Designing a nanobody against a Termititenax ATP synthase protein

The target was the ATP synthase F1 complex delta/epsilon subunit N-terminal domain-containing protein from Termititenax.

Target sequence: MKCTLVSATEQQIETEITGIFVQAVNGELGVLTGHQPLIAKLKDNSAVRLETAAPAPKIYTVGANSFLQFAGGAAVILTQSFALKVQ

Starting nanobody, numbered sequentially along its chain: QVQLVESGGGLVQAGGSLRLSCAASGSISSYAFRGWYRQAPGKQRELVAVILIFGFRLYADSVEGRSTISSDNAKNTVYLQLSSLKPEDTAVYYCNALQEDPDDPDRATRYWGQGTQVTVSS

Every structure and outcome here is a computed prediction, and none was measured experimentally.

In the first round, the binder mutations I53D/P105Q came out far behind the starting design in the prediction. I53 in CDR2 had rested against target Q69, and P105 in CDR3 had made a backbone hydrogen bond to target K2. The variant had no reliable placement, perhaps because aspartate brought charge to a packed position.

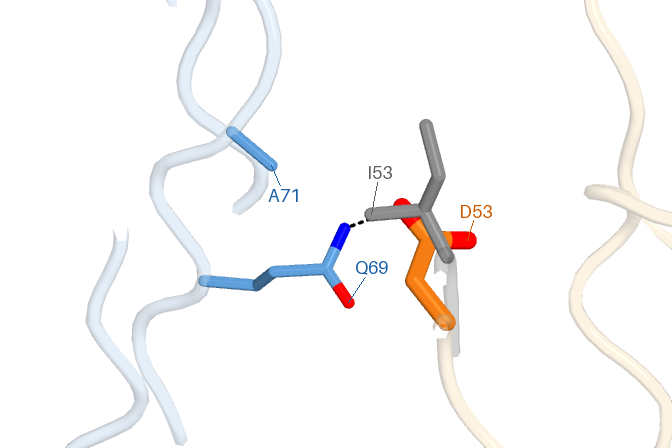
Binder I53D is shown near target Q69 and A71, with the old side chain gray, the new one orange and target residues blue. Here and below, any dashes link polar atoms that lie close in one sampled model; the discussion ignores those that don't recur across predictions.

With A32Y/R110T, predicted affinity decreased sharply. The backbone of A32 in CDR1 had hydrogen-bonded to target Q69, and R110 in CDR3 to the backbone of target S7. No dependable complex emerged, leaving the cause unclear.

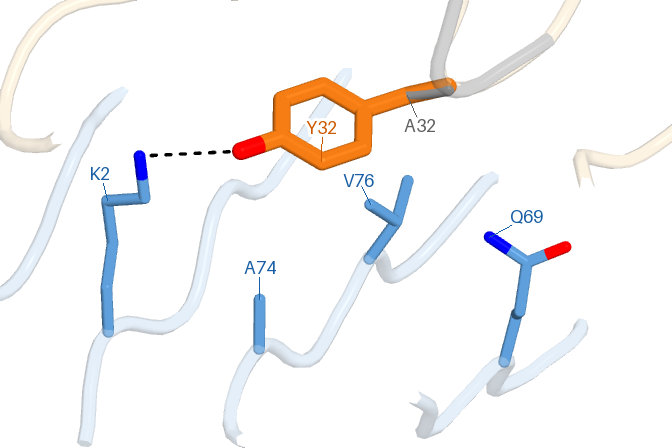
Binder A32Y is shown with target K2, Q69, A74 and V76.

I53L/A108R underperformed in silico. Binder L53 kept the contacts with target Q69. R108 in CDR3 retained a backbone bond to target Q11 and added hydrogen bonds to T4 and the A75 backbone, but approached target K2. Repulsion between these positive side chains may have outweighed the gains.

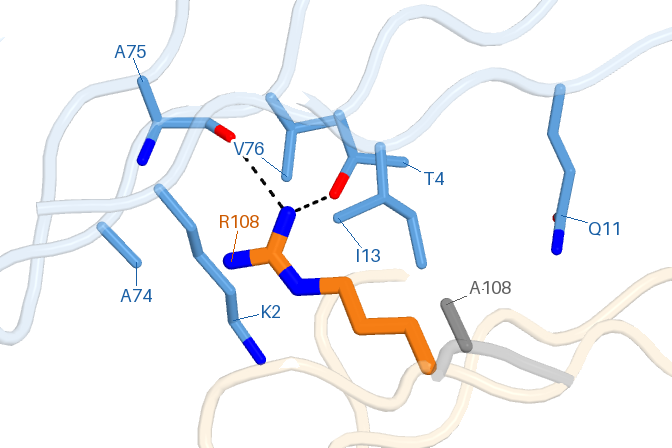
Binder A108R is shown with target K2, T4, Q11 and A75.

Predicted binding was far weaker for A32H/L52Y/F54Y/E100L. Leucine could not preserve the salt bridge from CDR3's E100 to target K2, or its hydrogen bond to T4. In CDR2, L52 had touched target I39, Q69 and L78, whereas tyrosine reached only Q69. Binder H32 lost steady contact, Y54 met target A71 instead of P37, and the whole nanobody shifted.

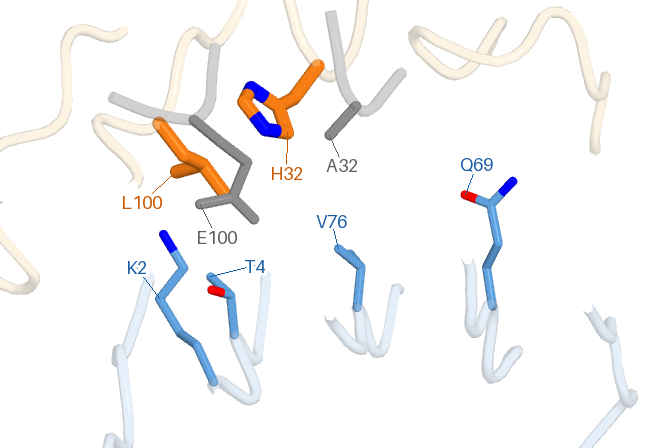
Binder E100L and A32H are shown with target K2, T4, Q69 and V76.

The next round, A32S/F33D/Y59E/R110D, fell far behind in the prediction. F33 in CDR1 had covered target V6, V76 and L78, nonpolar strand residues that offer a carboxylate little compensation for shedding water. That mismatch was a plausible cause, although the variant could not be placed reliably.

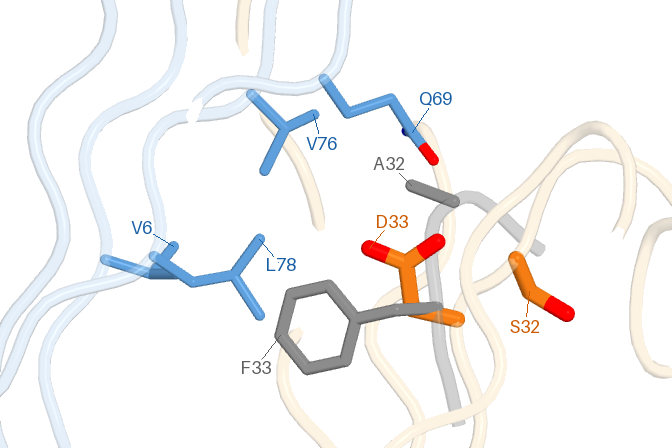
Binder F33D and A32S, overlaid on the earlier design's pose, are shown with target V6, Q69, V76 and L78.

L52F/P105S decreased predicted affinity. Binder F52 touched target I39 and Q69 but missed L78, and S105 lost the backbone bond to target K2. Binder A32 and I53 also lost their backbone bonds to target Q69, suggesting a poorer fit along that strand.

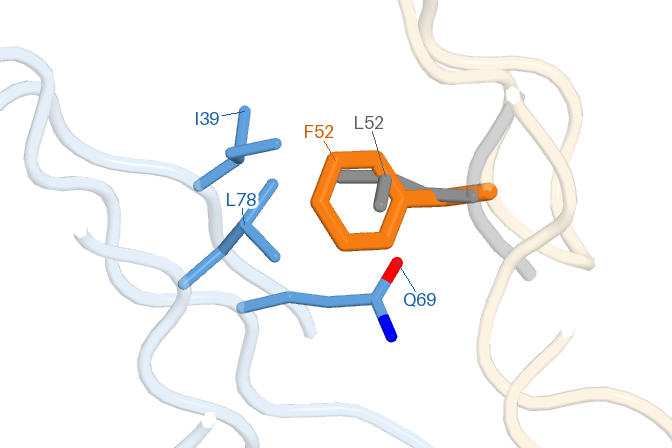
Binder L52F is shown with target I39, Q69 and L78.

For A32Y/L52F/E100P/R110Q, predicted binding was weaker. Binder Y32 hydrogen-bonded to target K2, and Q110 kept the bond to the target's S7 backbone. However, proline removed the salt bridge to K2, and binder F52 again missed target L78, losses that may have cost more than tyrosine supplied.

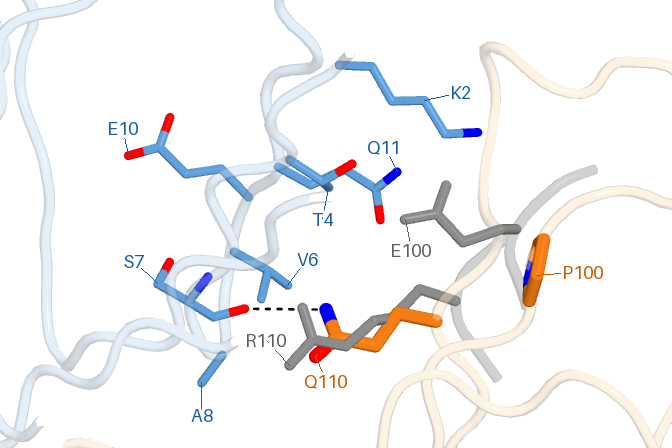
Binder R110Q and E100P are shown with target K2, T4, S7 and Q11.

The pair A32Y/L52F came out behind the starting design in the prediction. Here binder F52 kept leucine's partners, and Y32 reached target K2, A74 and V76. Yet binder positions 32 and 53 lost their backbone bonds to target Q69, possibly to accommodate the larger rings.

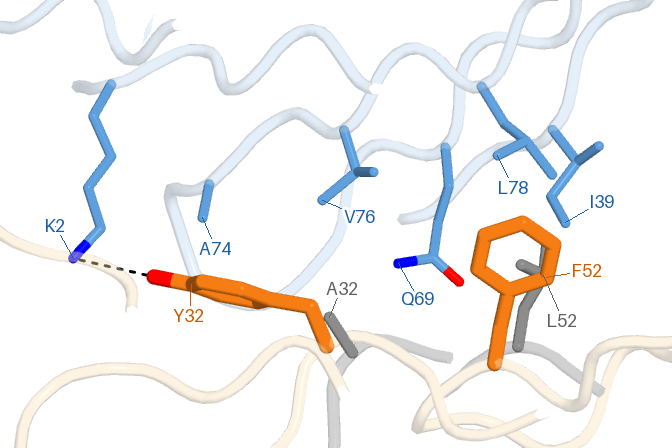
Binder L52F and A32Y are shown with target K2, I39, Q69, V76 and L78.

L52Y/Y59I underperformed by a wide margin in silico. Binder Y52 lost target L78, while I59 in CDR2 gave up a glancing contact with target F67. The backbone bond from framework D61 to target N65 also disappeared. These modest changes did not fully explain so large a drop.

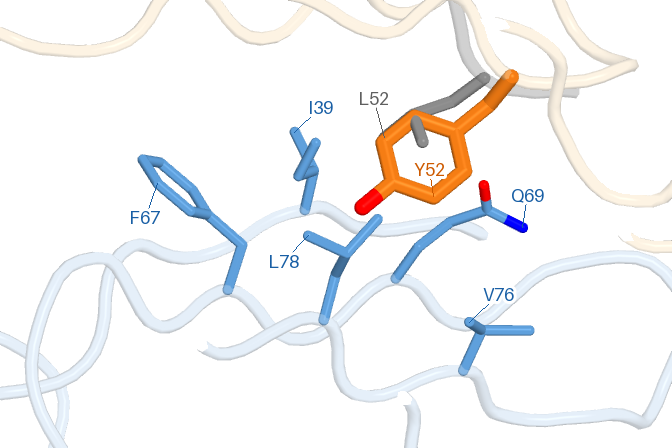
Binder L52Y is shown with target I39, F67, Q69, V76 and L78.

With L52Y/D104T, predicted affinity decreased. Binder Y52 kept leucine's partners, and CDR3 position 104 only grazed target K2 before and after. Binder I53 no longer packed against target Q69, so tyrosine may have disturbed its neighbor, or its hydroxyl may have suited the largely nonpolar patch poorly.

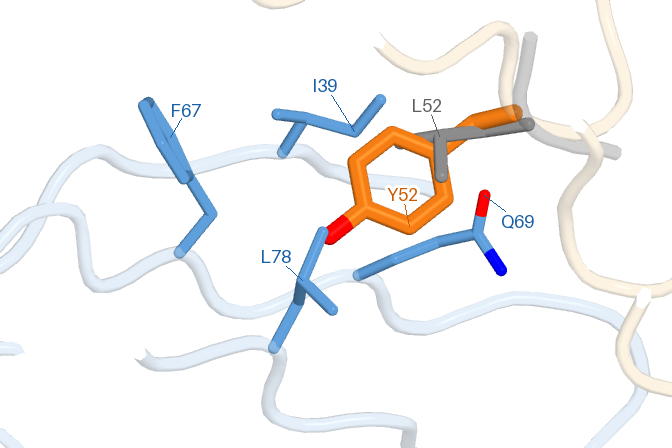
Binder L52Y is shown with target I39, F67, Q69 and L78.

L52F/R110Q outperformed the starting design in silico and became the best design so far. Binder F52 lay against target Q69, V76 and L78. Q110 kept the bond to the target's S7 backbone and added others to the E10 backbone and Q11, as suits an amide that both donates and accepts hydrogen bonds. Binder F54 and F56 gained packing, though backbone bonds to target Q69 were lost. Both mutations had appeared in losing combinations, so their value probably depended on context.

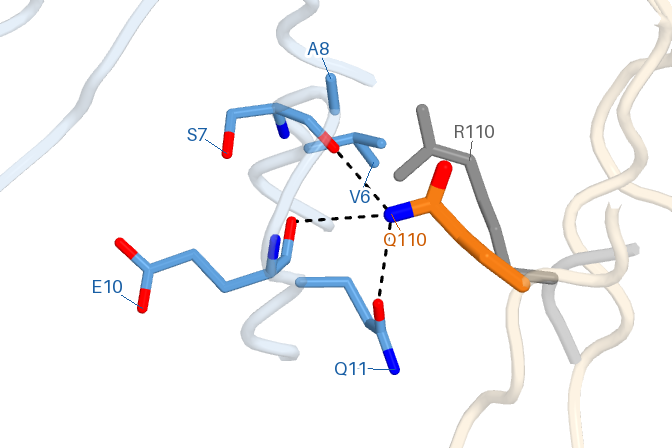
Binder R110Q is shown with target S7, A8, E10 and Q11.

On that background, F52L/D106T gave weaker predicted binding. The restored leucine touched target I39 and Q69 but not V76 or L78. CDR3 position 106 merely brushed target I13 and T15 either way, making loss of the aromatic ring the likelier cause.

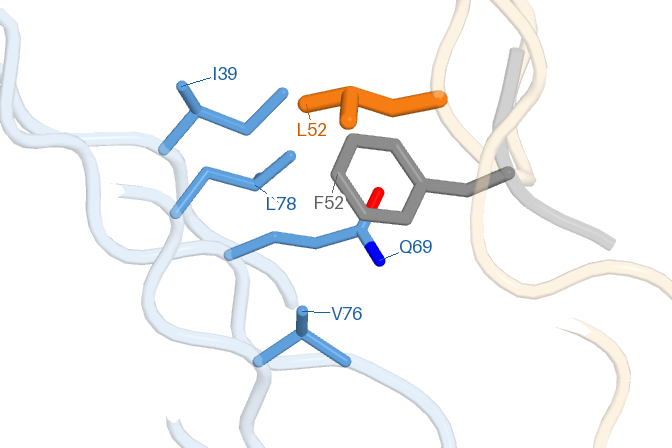
Binder F52L is shown with target I39, Q69, V76 and L78.

Predicted affinity increased with L58E/A108K, and both mutations were carried forward. E58 in CDR2 still lay against target F67. Binder K108 kept the backbone bond to target Q11 and reached V76, presumably through its hydrocarbon stem, without the close approach to target K2 seen with arginine. Framework L47 engaged target L78 and Q80, and binder A32 regained its bond to target Q69, so the benefit may have been spread across the interface.

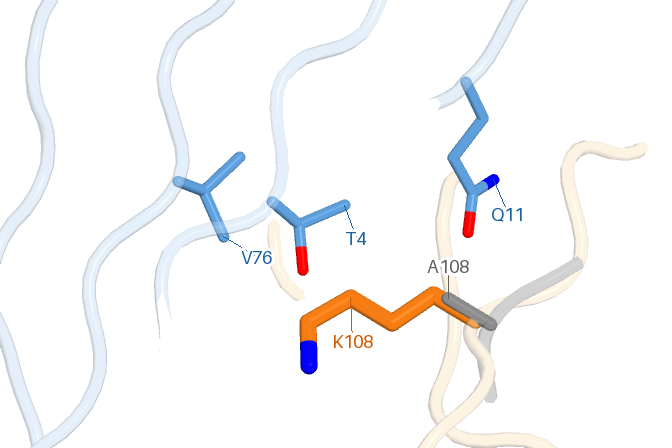
Binder A108K is shown with target T4, Q11 and V76, with the old binder overlaid on the new pose.

F33Y/F52Y/I53V/K108L came out far behind the best design so far in the prediction. Binder Y33 gained a hydrogen bond to target Q69, and L108 kept lysine's contacts. But Y52 lost target I39, F67 and L78, all reached by F52 since the previous round, and binder V53 had no lasting contact. The new bond apparently could not repay the lost CDR2 packing.

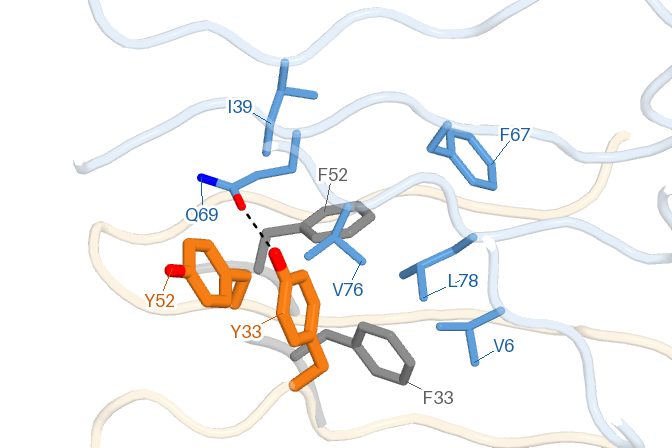
Binder F52Y and F33Y are shown with target I39, F67, Q69, V76 and L78.

For I53L/F56R/R57L/Q99M, predicted binding was stronger, making this the best design so far. Binder L53 preserved the backbone bond and packing with target Q69. R56 in CDR2 lay along target I39 as phenylalanine had, and also hydrogen-bonded to its backbone, which a phenyl ring cannot do. That bond may have helped, although indirect effects of binder L57 and M99, neither in steady contact with the target, could not be excluded.

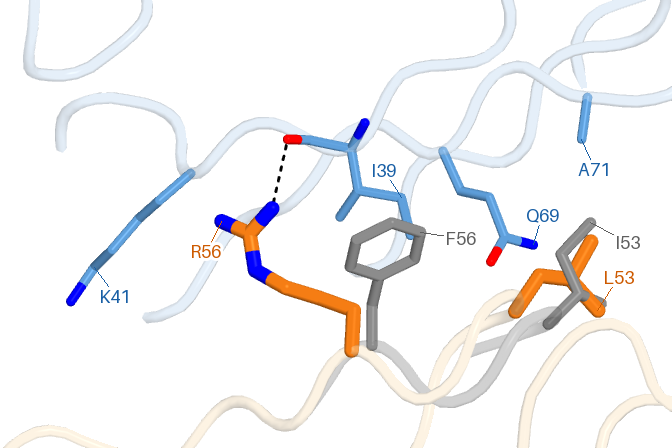
Binder I53L and F56R are shown with target I39, K41, Q69 and A71.

F33R/E58Q greatly decreased predicted affinity, and no trustworthy arrangement of the complex emerged. Exchanging glutamate for glutamine beside target F67 was conservative, so the likelier problem was replacing the ring over target V76 and L78 with a charged side chain.

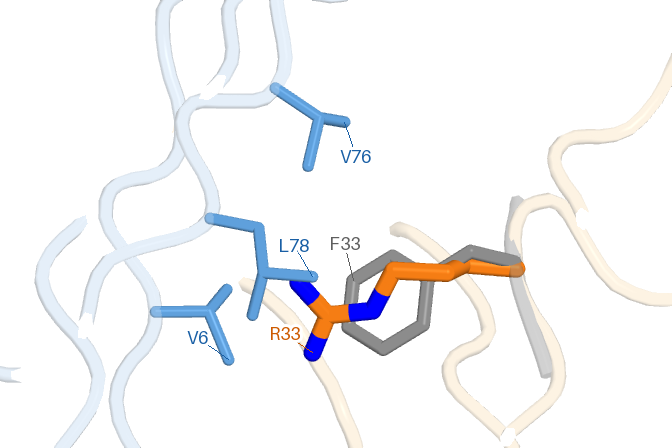
Binder F33R, overlaid on the earlier design's pose, is shown with target V6, V76 and L78.

A32F/F52Y/E58G/Y59A underperformed heavily in silico. Binder F32 reached target V76, and A59 made a backbone bond to target K41. However, Y52 lost target L78, G58 scarcely met target F67, and R56 lost its bond to target I39, which suggested a general loosening of CDR2.

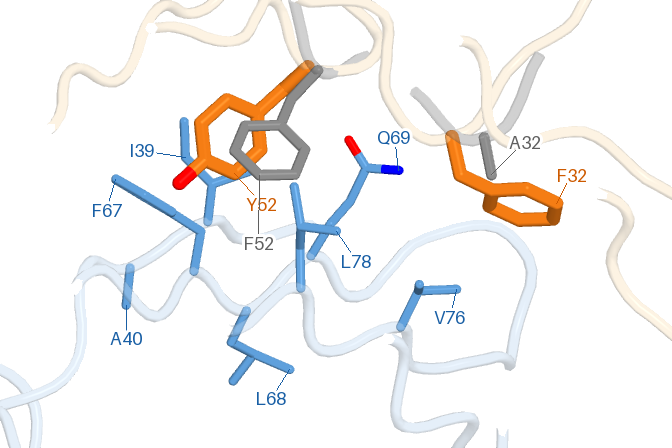
Binder F52Y and A32F are shown with target I39, F67, Q69, V76 and L78.

With V50Y/F54R, predicted binding was far weaker. F54 in CDR2 had covered target P37 and A71, whereas arginine only skimmed P37. Binder Y50 kept valine's contact with target L78, but binder F33 and L47 lost theirs, as though the larger ring had crowded them out.

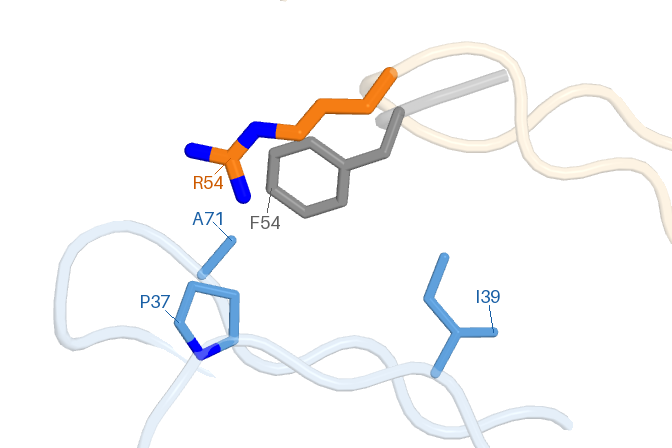
Binder F54R is shown with target P37, I39 and A71.

The best design overall carried L52F/I53L/F56R/R57L/L58E/Q99M/A108K/R110Q. It came out far ahead of the starting design in the prediction, with a confidently modelled interface.

Final sequence: QVQLVESGGGLVQAGGSLRLSCAASGSISSYAFRGWYRQAPGKQRELVAVIFLFGRLEYADSVEGRSTISSDNAKNTVYLQLSSLKPEDTAVYYCNALMEDPDDPDRKTQYWGQGTQVTVSS

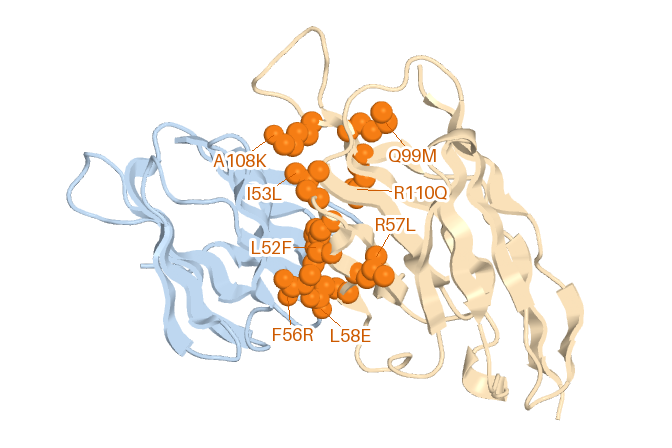
The final complex is shown with the target pale blue, the binder pale orange and side chains that differ from the start as orange spheres.

Against this target, the predictions favored nonpolar cover for nonpolar surfaces: binder F33 over target V76 and L78, compact V50 and L47 beside target L78, F52 across target I39, F67 and L78, and F54 on target P37 and A71. Framework Y37, R45 and W112 gathered around target A8. Backbone hydrogen bonds accompanied this packing, notably from binder A32 and L53 to target Q69.

Elsewhere, they favored polar side chains able to pack or pair: binder R56 at target I39, E58 at target F67, K108 at target V76, and Q110 at the target's S7 backbone. Acidic binder residues D61 and D106 formed salt bridges with target K41 and K2, respectively.

The predictions disfavored every variant with charge at binder position 33, tyrosine at 52, a larger residue at 32, or a replacement for E100. Bulk at 50, aspartate at 53 and arginine at 54 or 108 each lost in their only test. Because mutations always came in groups, these preferences remain inferences from combinations.